The target is an RNA polymerase sigma-70 domain-containing protein from Gammaproteobacteria.

Target sequence: MEWLGELNPKQREVLARRFGLLGYEPSTLEDVGAEIGLTRERVRQIQVEALRRLREILSQQGLSLESLFNKLQ

Starting antibody Fv: VH: QVQLVQSGAEVKKPGASVKVSCKAFGYTFTDFFIHWVRQAPGQGLEWVGWIYPKRGKTNYAQKFQGRVTMTRDTSISTAYMELSRLRSDDTAVYYCARGGEDDDGLPIWGQGTMVTVSS VL: DIQMTQSPSSVSASVGDRVTIACRASESIDDFLNWYQQRPGKAPQLLIYAADNLESGVPSRFSGSGSGTDFTLTINSLQPEDFATYYCQQSYLYPYTFGGGTKLEIK

This is the structural model for those sequences.
Amino acid sequence: MEWLGELNPKQREVLARRFGLLGYEPSTLEDVGAEIGLTRERVRQIQVEALRRLREILSQQGLSLESLFNKLQ
Amino acid sequence: QVQLVQSGAEVKKPGASVKVSCKAFGYTFTDFFIHWVRQAPGQGLEWVGWIYPKRGKTNYAQKFQGRVTMTRDTSISTAYMELSRLRSDDTAVYYCARGGEDDDGLPIWGQGTMVTVSS
Amino acid sequence: DIQMTQSPSSVSASVGDRVTIACRASESIDDFLNWYQQRPGKAPQLLIYAADNLESGVPSRFSGSGSGTDFTLTINSLQPEDFATYYCQQSYLYPYTFGGGTKLEIK
């Protein structure tokens, strides 16, 4: 999970809460927003950018976002 | 029109508590965060915390933790901030402010409530 | 806590001038930066959110730029109503923090 360290703290928390990483349980966009003081739309925007950045990092290492987050479904 | 209207000025002695109200008009009160921000005379702005009225969840700046309580009454679209064990350096204008629809700025502010703490 | 440093602390300018106000964060805050205007005796008013987005109803002579640690508010062609104090504010980490303010005065 060293790739999460490449994200800013807000991006990291959003992904962790959305997908149940770092000890969180998976939460909806609205529930994440309620916990961290952001609107649902702002949470969605942060998630999109965080996933885009992770895809770039993983592709440079020959990995895919799908293989990393396969368990989050 | 979207508006936040705050309770009137208060004068308190050290050690007392104050409770400031913030009534919302013109929007669905439960859909937006309410932030509290204070400004000491001649000074800048200081964030105190927020409340999410739909769920009552709060988040306080650490320096106020243990002295501040934020609540709401959704039946009258009103948020409250109570600050206890007042000291002279709590003298400030206290603002409530509503969060934005799609951003984390504060587009809507109340008129402010002056709280003066003097012995 | 993230410290927000504004410069200059005050500026004198004339109607029609272009003014630039700087804001620096003590660590990267990406685009989590908002700008407010406060007229004497009034509540702050949001001008710019997310570094460079103009709030609805704010005149187009205001603009914001920057990301990371260095941010700028620019006012083109100053108007009489623009003489006020300006604050930057980060919404990246709690507690939210404001810059010390920049007072814009009429020359």

All structures and binding effects here are computed rather than measured, so they may be mistaken.

The first candidate is HC F33Y, in CDR-H1 (HC and LC are the binder's heavy and light chains, each numbered sequentially). The phenylalanine rests against target A34, G37 and L38, where a helix runs into a loop. In the prediction, the F33Y change seems to hurt. No reliable pose emerges, so one can only infer that the added hydroxyl is hard to accommodate. The starting design remains the current lead.

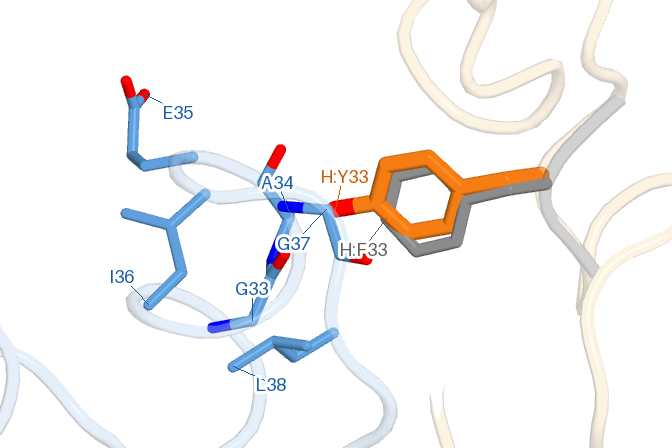
HC F33Y overlaid on the earlier pose near target A34, G37 and L38, with the old side chain gray, the new one orange and target residues blue. Here and below, any dashes link polar atoms that lie close in one sampled model; some don't hold up in repeat predictions, and the text doesn't count them.

HC Y52R replaces a CDR-H2 tyrosine that lies against target A34. Status of Y52R: predicted affinity diminished versus the current lead. The arginine cannot be placed with confidence. Although the target is acidic nearby, a flat ring may cover the alanine methyl better than a flexible, charged chain does.

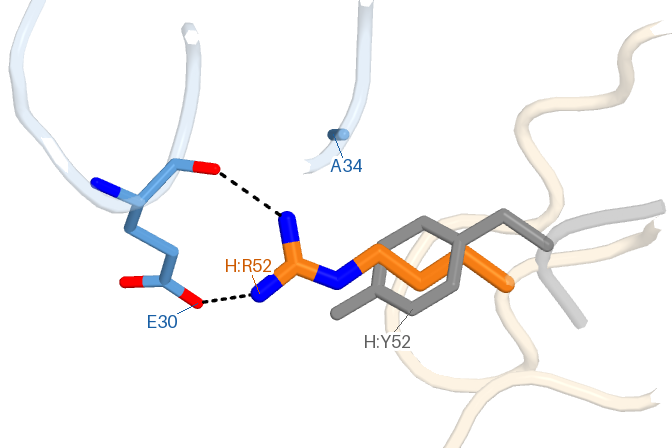
HC Y52R with target E30 and A34.

HC F33Q puts a polar amide in place of the ring that touches target A34, G37 and L38. The computed binding outlook for F33Q is likely negative. Its bound arrangement is uncertain, but plausibly the glutamine gives up nonpolar contact without recovering enough in this background.

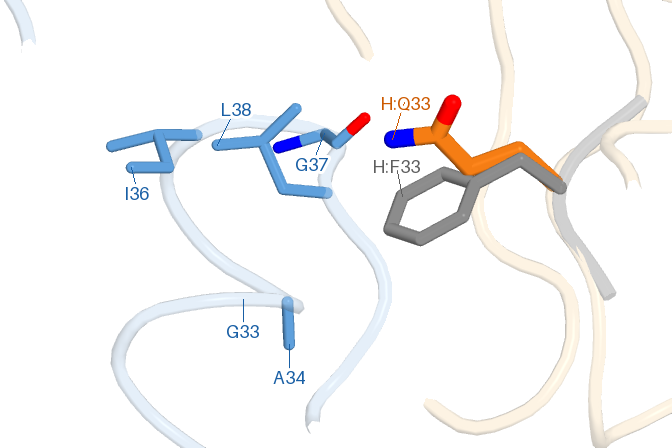
HC F33Q overlaid on the earlier pose, beside target A34, G37 and L38.

LC D30K reverses the charge of a CDR-L1 aspartate that hydrogen bonds to N8, in a target loop. D30K is predicted to render the binder less potent at binding the target. There is no dependable structure to inspect. A lysine side chain cannot accept a hydrogen bond as a carboxylate can, which may be the cost.

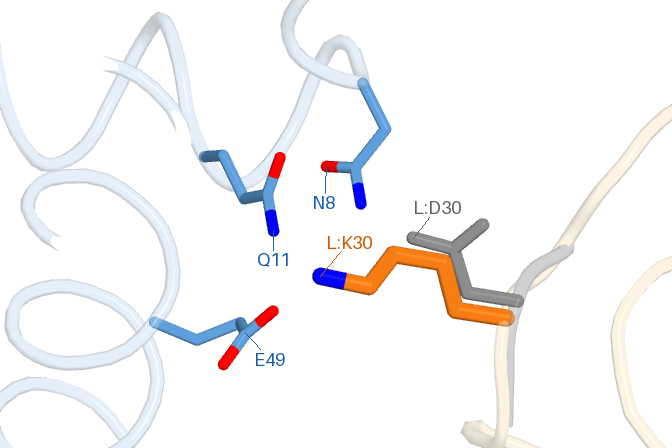
LC D30K overlaid on the earlier pose, with target N8, Q11 and E49.

HC D102T changes a CDR-H3 aspartate that sits against E41, on a target helix. The D102T change seems to help predicted binding, and this candidate becomes the current lead. The threonine only grazes target E41, R42 and Q45, while HC Y52 gains a hydrogen bond to target E30 elsewhere. With so little direct contact, the benefit probably comes from removing a negative charge beside a glutamate.

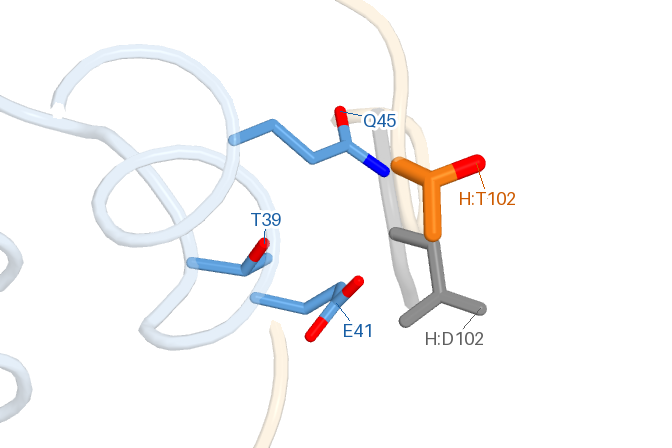
HC D102T with target T39, E41 and Q45.

LC Y92S shrinks a CDR-L3 tyrosine that leans on target N8 and P9. Status of Y92S: modelled affinity roughly retained, and the replacement is not carried forward. The serine just brushes target K10, and LC D30 now packs against target N8. The aromatic ring appears dispensable, perhaps because that new contact offsets its loss.

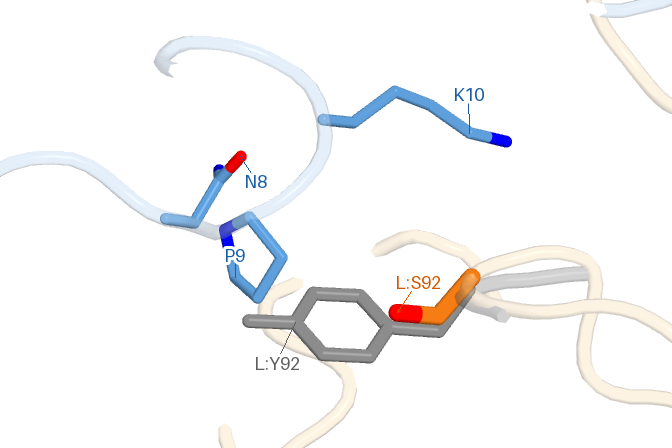
LC Y92S with target N8, P9 and K10.

HC W50N exchanges the CDR-H2 tryptophan, which in the current lead covers target E35, I36 and G37, for a small amide. The predicted binding outlook for W50N is strongly negative. No trustworthy pose is found. The broad indole likely shields the end of this target helix in a way that asparagine is too small and polar to match.

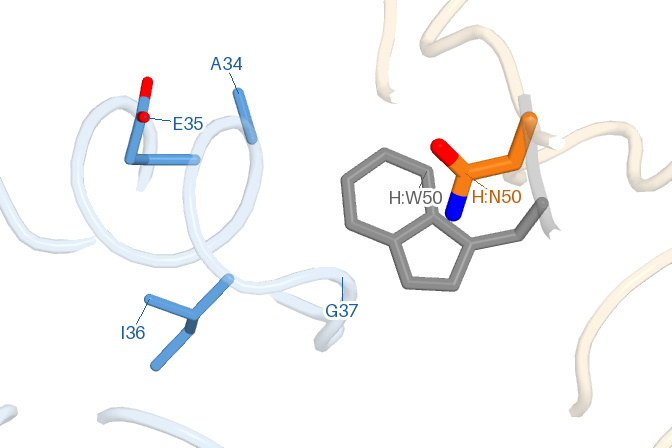
HC W50N with target A34, E35, I36 and G37.

LC D30Q puts a longer, neutral side chain in place of the aspartate bonded to target N8. D30Q is expected to render the binder far less potent, and its geometry is unresolved. Glutamine can form hydrogen bonds, so polarity alone seems insufficient. Taken with the lysine result, this suggests that the site prefers aspartate's short reach, its negative charge, or both.

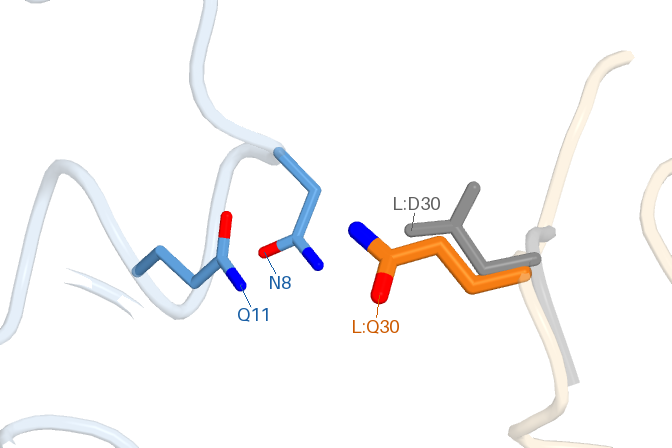
LC D30Q overlaid on the earlier pose, near target N8 and Q11.

HC D103H alters a CDR-H3 aspartate that has no consistent contact with the target. The D103H change seems to help a great deal in the prediction, so it joins HC D102T in the current lead. The histidine makes only glancing contact with target R42, too little to explain so large a gain. Thinning the loop's run of acidic residues might reduce internal repulsion and favor its bound shape, but that is conjecture.

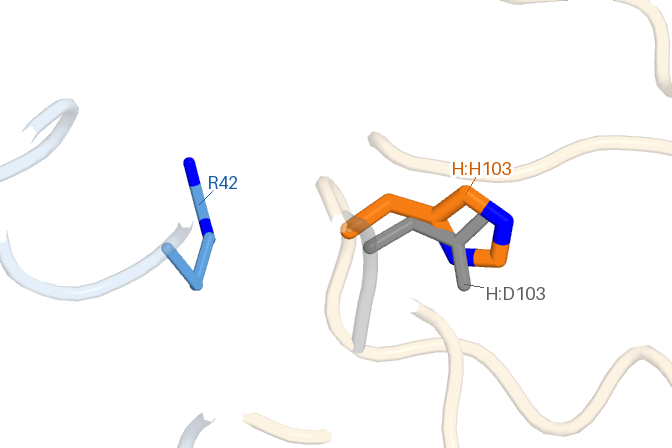
HC D103H with target R42.

LC Y94R replaces a CDR-L3 tyrosine that hydrogen bonds to the backbone of target I36. Status of Y94R: predicted affinity sharply diminished versus the current lead. The arginine scarcely reaches target E35, the backbone bond is gone, and HC K57 loses its packing against target A34. A loose approach to an acidic residue is apparently a poor trade for a well-placed hydrogen bond.

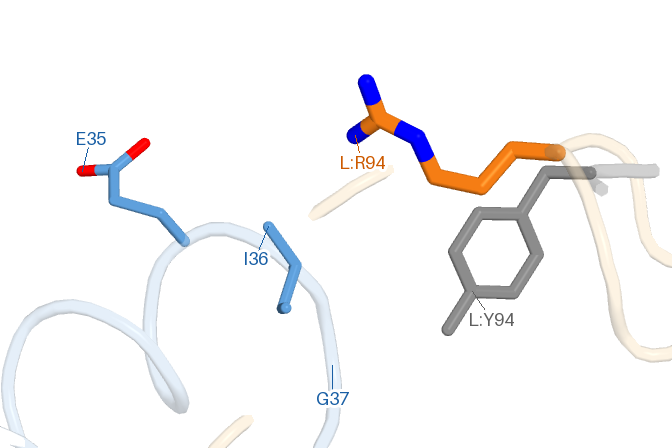
LC Y94R with target E35, I36 and G37.

HC R55S shortens a CDR-H2 arginine that lies along target D31 and A34 and forms a salt bridge with D31. The modelled binding outlook for R55S is likely negative. The serine makes no lasting target contact, and the hydrogen bond from HC Y52 to target E30 also disappears. Arginine probably supplies both the reach and the charge for this acidic helix, and may help position the nearby tyrosine.

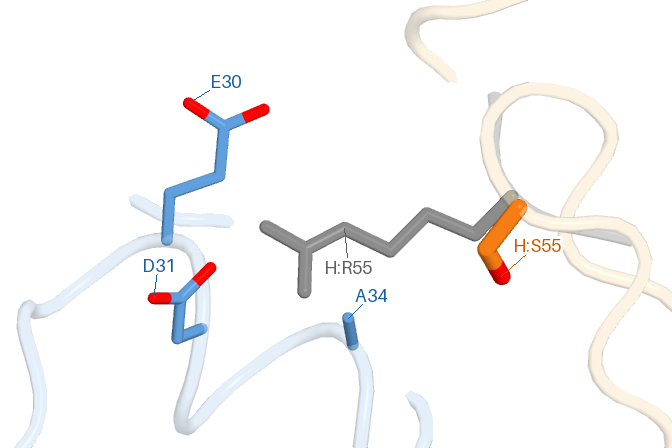
HC R55S with target E30, D31 and A34.

HC Y52A substitutes alanine for the tyrosine that now hydrogen bonds to target E30 as well as resting on target A34. Y52A is computed to render the binder much less potent. The complex cannot be modelled confidently, but a methyl group offers neither the hydroxyl nor the ring surface. Since arginine also falls short here, tyrosine's shape and chemistry seem to matter beyond mere size.

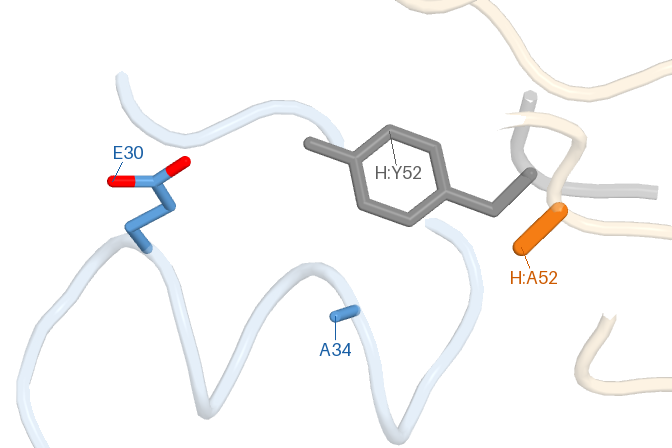
HC Y52A with target E30 and A34.

HC F33I swaps the ring over target A34, G37 and L38 for a branched aliphatic side chain. The F33I change seems to hurt predicted binding. Isoleucine still touches target G37 and L38 but loses A34. HC F32 picks up contact with target T39, while LC D30 loses its hydrogen bond to target N8. Hydrophobicity alone appears insufficient, and part of the cost may arise across the interface.

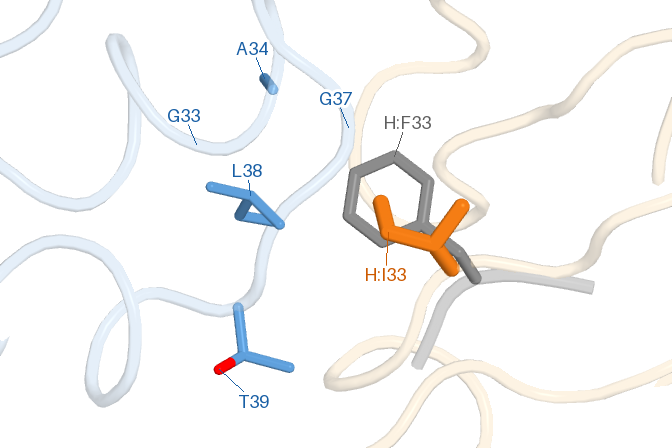
HC F33I with target A34, G37, L38 and T39.

LC Y92L replaces a tyrosine whose contact in the current lead is with target P9. Status of Y92L: predicted affinity improved, so the new lead carries it along with both CDR-H3 replacements. Leucine settles against target N8 and P9. Given that serine roughly matches tyrosine here, a reasonable reading is that the large ring adds little, whereas a compact nonpolar side chain fits the proline and its neighbor better.

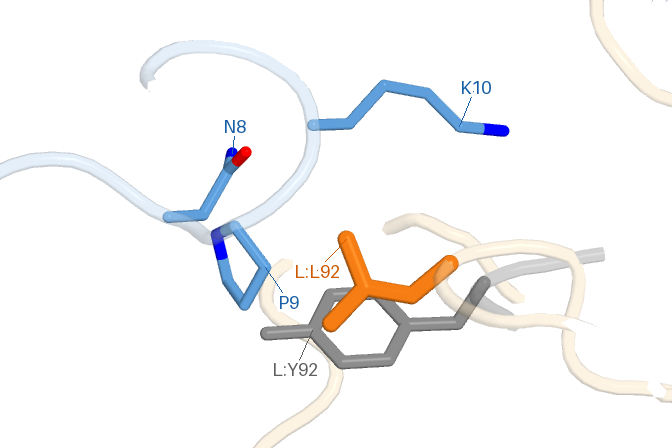
LC Y92L with target N8, P9 and K10.

HC F33Q is now made on this lead, where the phenylalanine still contacts target A34, G37 and L38. The computed binding outlook for F33Q is likely neutral, and phenylalanine stays. Glutamine lies against target G37 and L38 and hydrogen bonds to the L38 backbone, while HC F32 gains contact with target T39. In exchange, target E30 loses its hydrogen bond with HC Y52 and its salt bridge with HC R55, and HC K57 comes off target A34. These shifts may cancel out. The same replacement is unfavorable in the starting design, so its effect seems to depend on the rest of the binder.

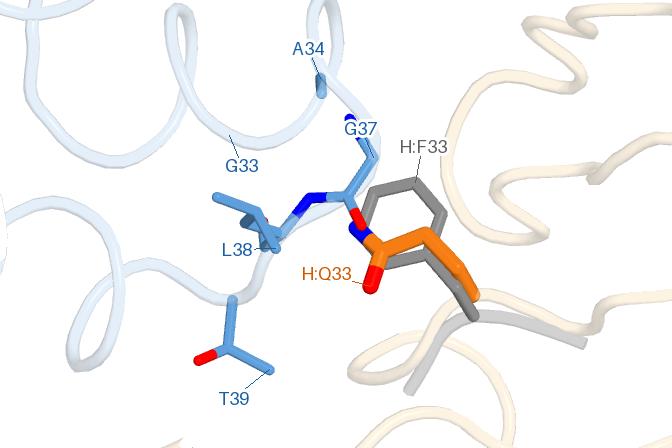
HC F33Q with target G33, A34, G37, L38 and T39.

LC S91Y enlarges a CDR-L3 serine whose backbone hydrogen bonds to target K10. S91Y is predicted to render the binder less potent. The tyrosine only skims that lysine, which also loses its salt bridge with HC D104. New contacts appear: HC T102 makes a backbone hydrogen bond to target Q45, HC D104 meets target R42, and LC L92 meets target K10. They apparently fail to compensate, suggesting that the added bulk disturbs valuable polar contacts around the lysine.

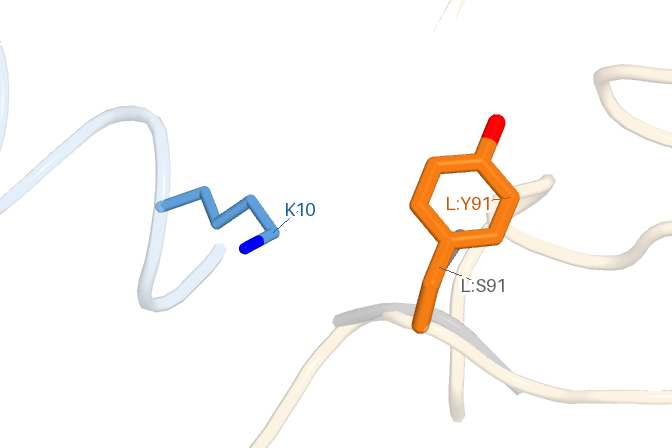
LC S91Y with target K10.

HC T102A trims the threonine that lightly touches target E41, R42 and Q45. The T102A change seems to do essentially nothing to predicted binding, and threonine is kept. Alanine hydrogen bonds to target Q45 through its backbone, which requires no side-chain hydroxyl. This fits the idea that the earlier gain here comes mainly from losing the aspartate.

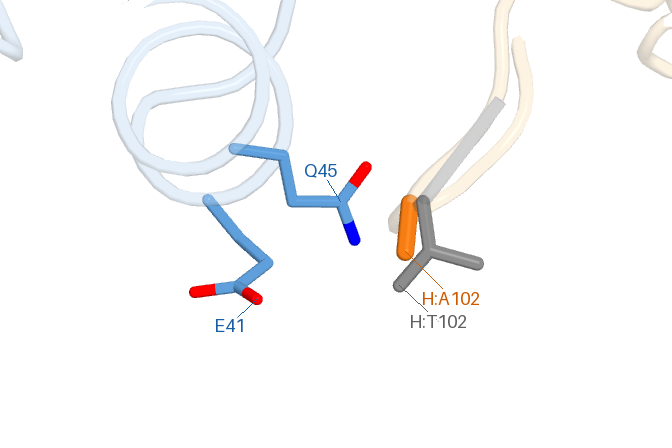
HC T102A with target E41 and Q45.

The best design overall is HC D102T + HC D103H + LC Y92L. It is predicted to bind far better than the starting design, and its interface is modelled with confidence.

Final sequence: VH: QVQLVQSGAEVKKPGASVKVSCKAFGYTFTDFFIHWVRQAPGQGLEWVGWIYPKRGKTNYAQKFQGRVTMTRDTSISTAYMELSRLRSDDTAVYYCARGGETHDGLPIWGQGTMVTVSS VL: DIQMTQSPSSVSASVGDRVTIACRASESIDDFLNWYQQRPGKAPQLLIYAADNLESGVPSRFSGSGSGTDFTLTINSLQPEDFATYYCQQSLLYPYTFGGGTKLEIK

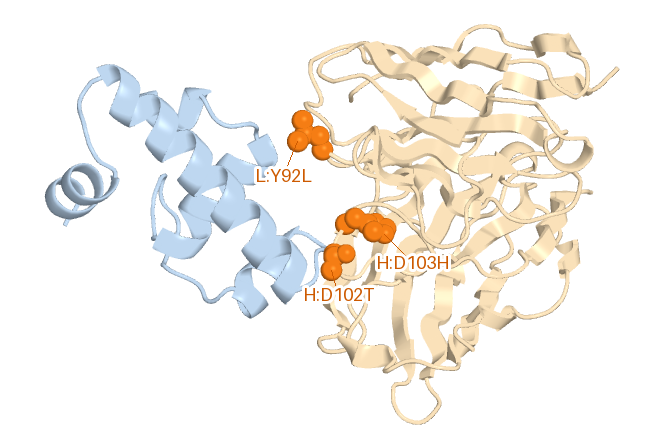
The whole final complex, with the target pale blue, the binder pale orange and the side chains that differ from the start as orange spheres.

For this target, the predictions favor aromatic cover where its helix turns into a loop, from A34 to L38. HC F33, HC W50 and HC Y52 supply that cover, with Y52 also hydrogen bonding to target E30, and LC Y94 bonds to the backbone of target I36. None of the replacements tried at these positions improves predicted binding, although glutamine at HC 33 breaks even in one background. The target's acidic E30, D31 and E35 are met by long, positive side chains at HC K54, R55 and K57, of which only the arginine is tested.

Around target N8, P9 and K10, the predictions favor aspartate at LC 30, a small residue at LC 91 and leucine at LC 92, with LC F32 lying against the lysine. In CDR-H3, the preferred charge depends on position. HC 102 does better with a small neutral residue and HC 103 with histidine, while HC D104 keeps its charge in salt bridges to target K10 and R42, and the backbone of HC E101 bonds to target T39.

The predictions argue against placing an acid beside target E41, shrinking HC W50, Y52 or R55, adding bulk at LC 91, or trading the tyrosines at HC 52 and LC 94 for arginine just because the target is acidic nearby.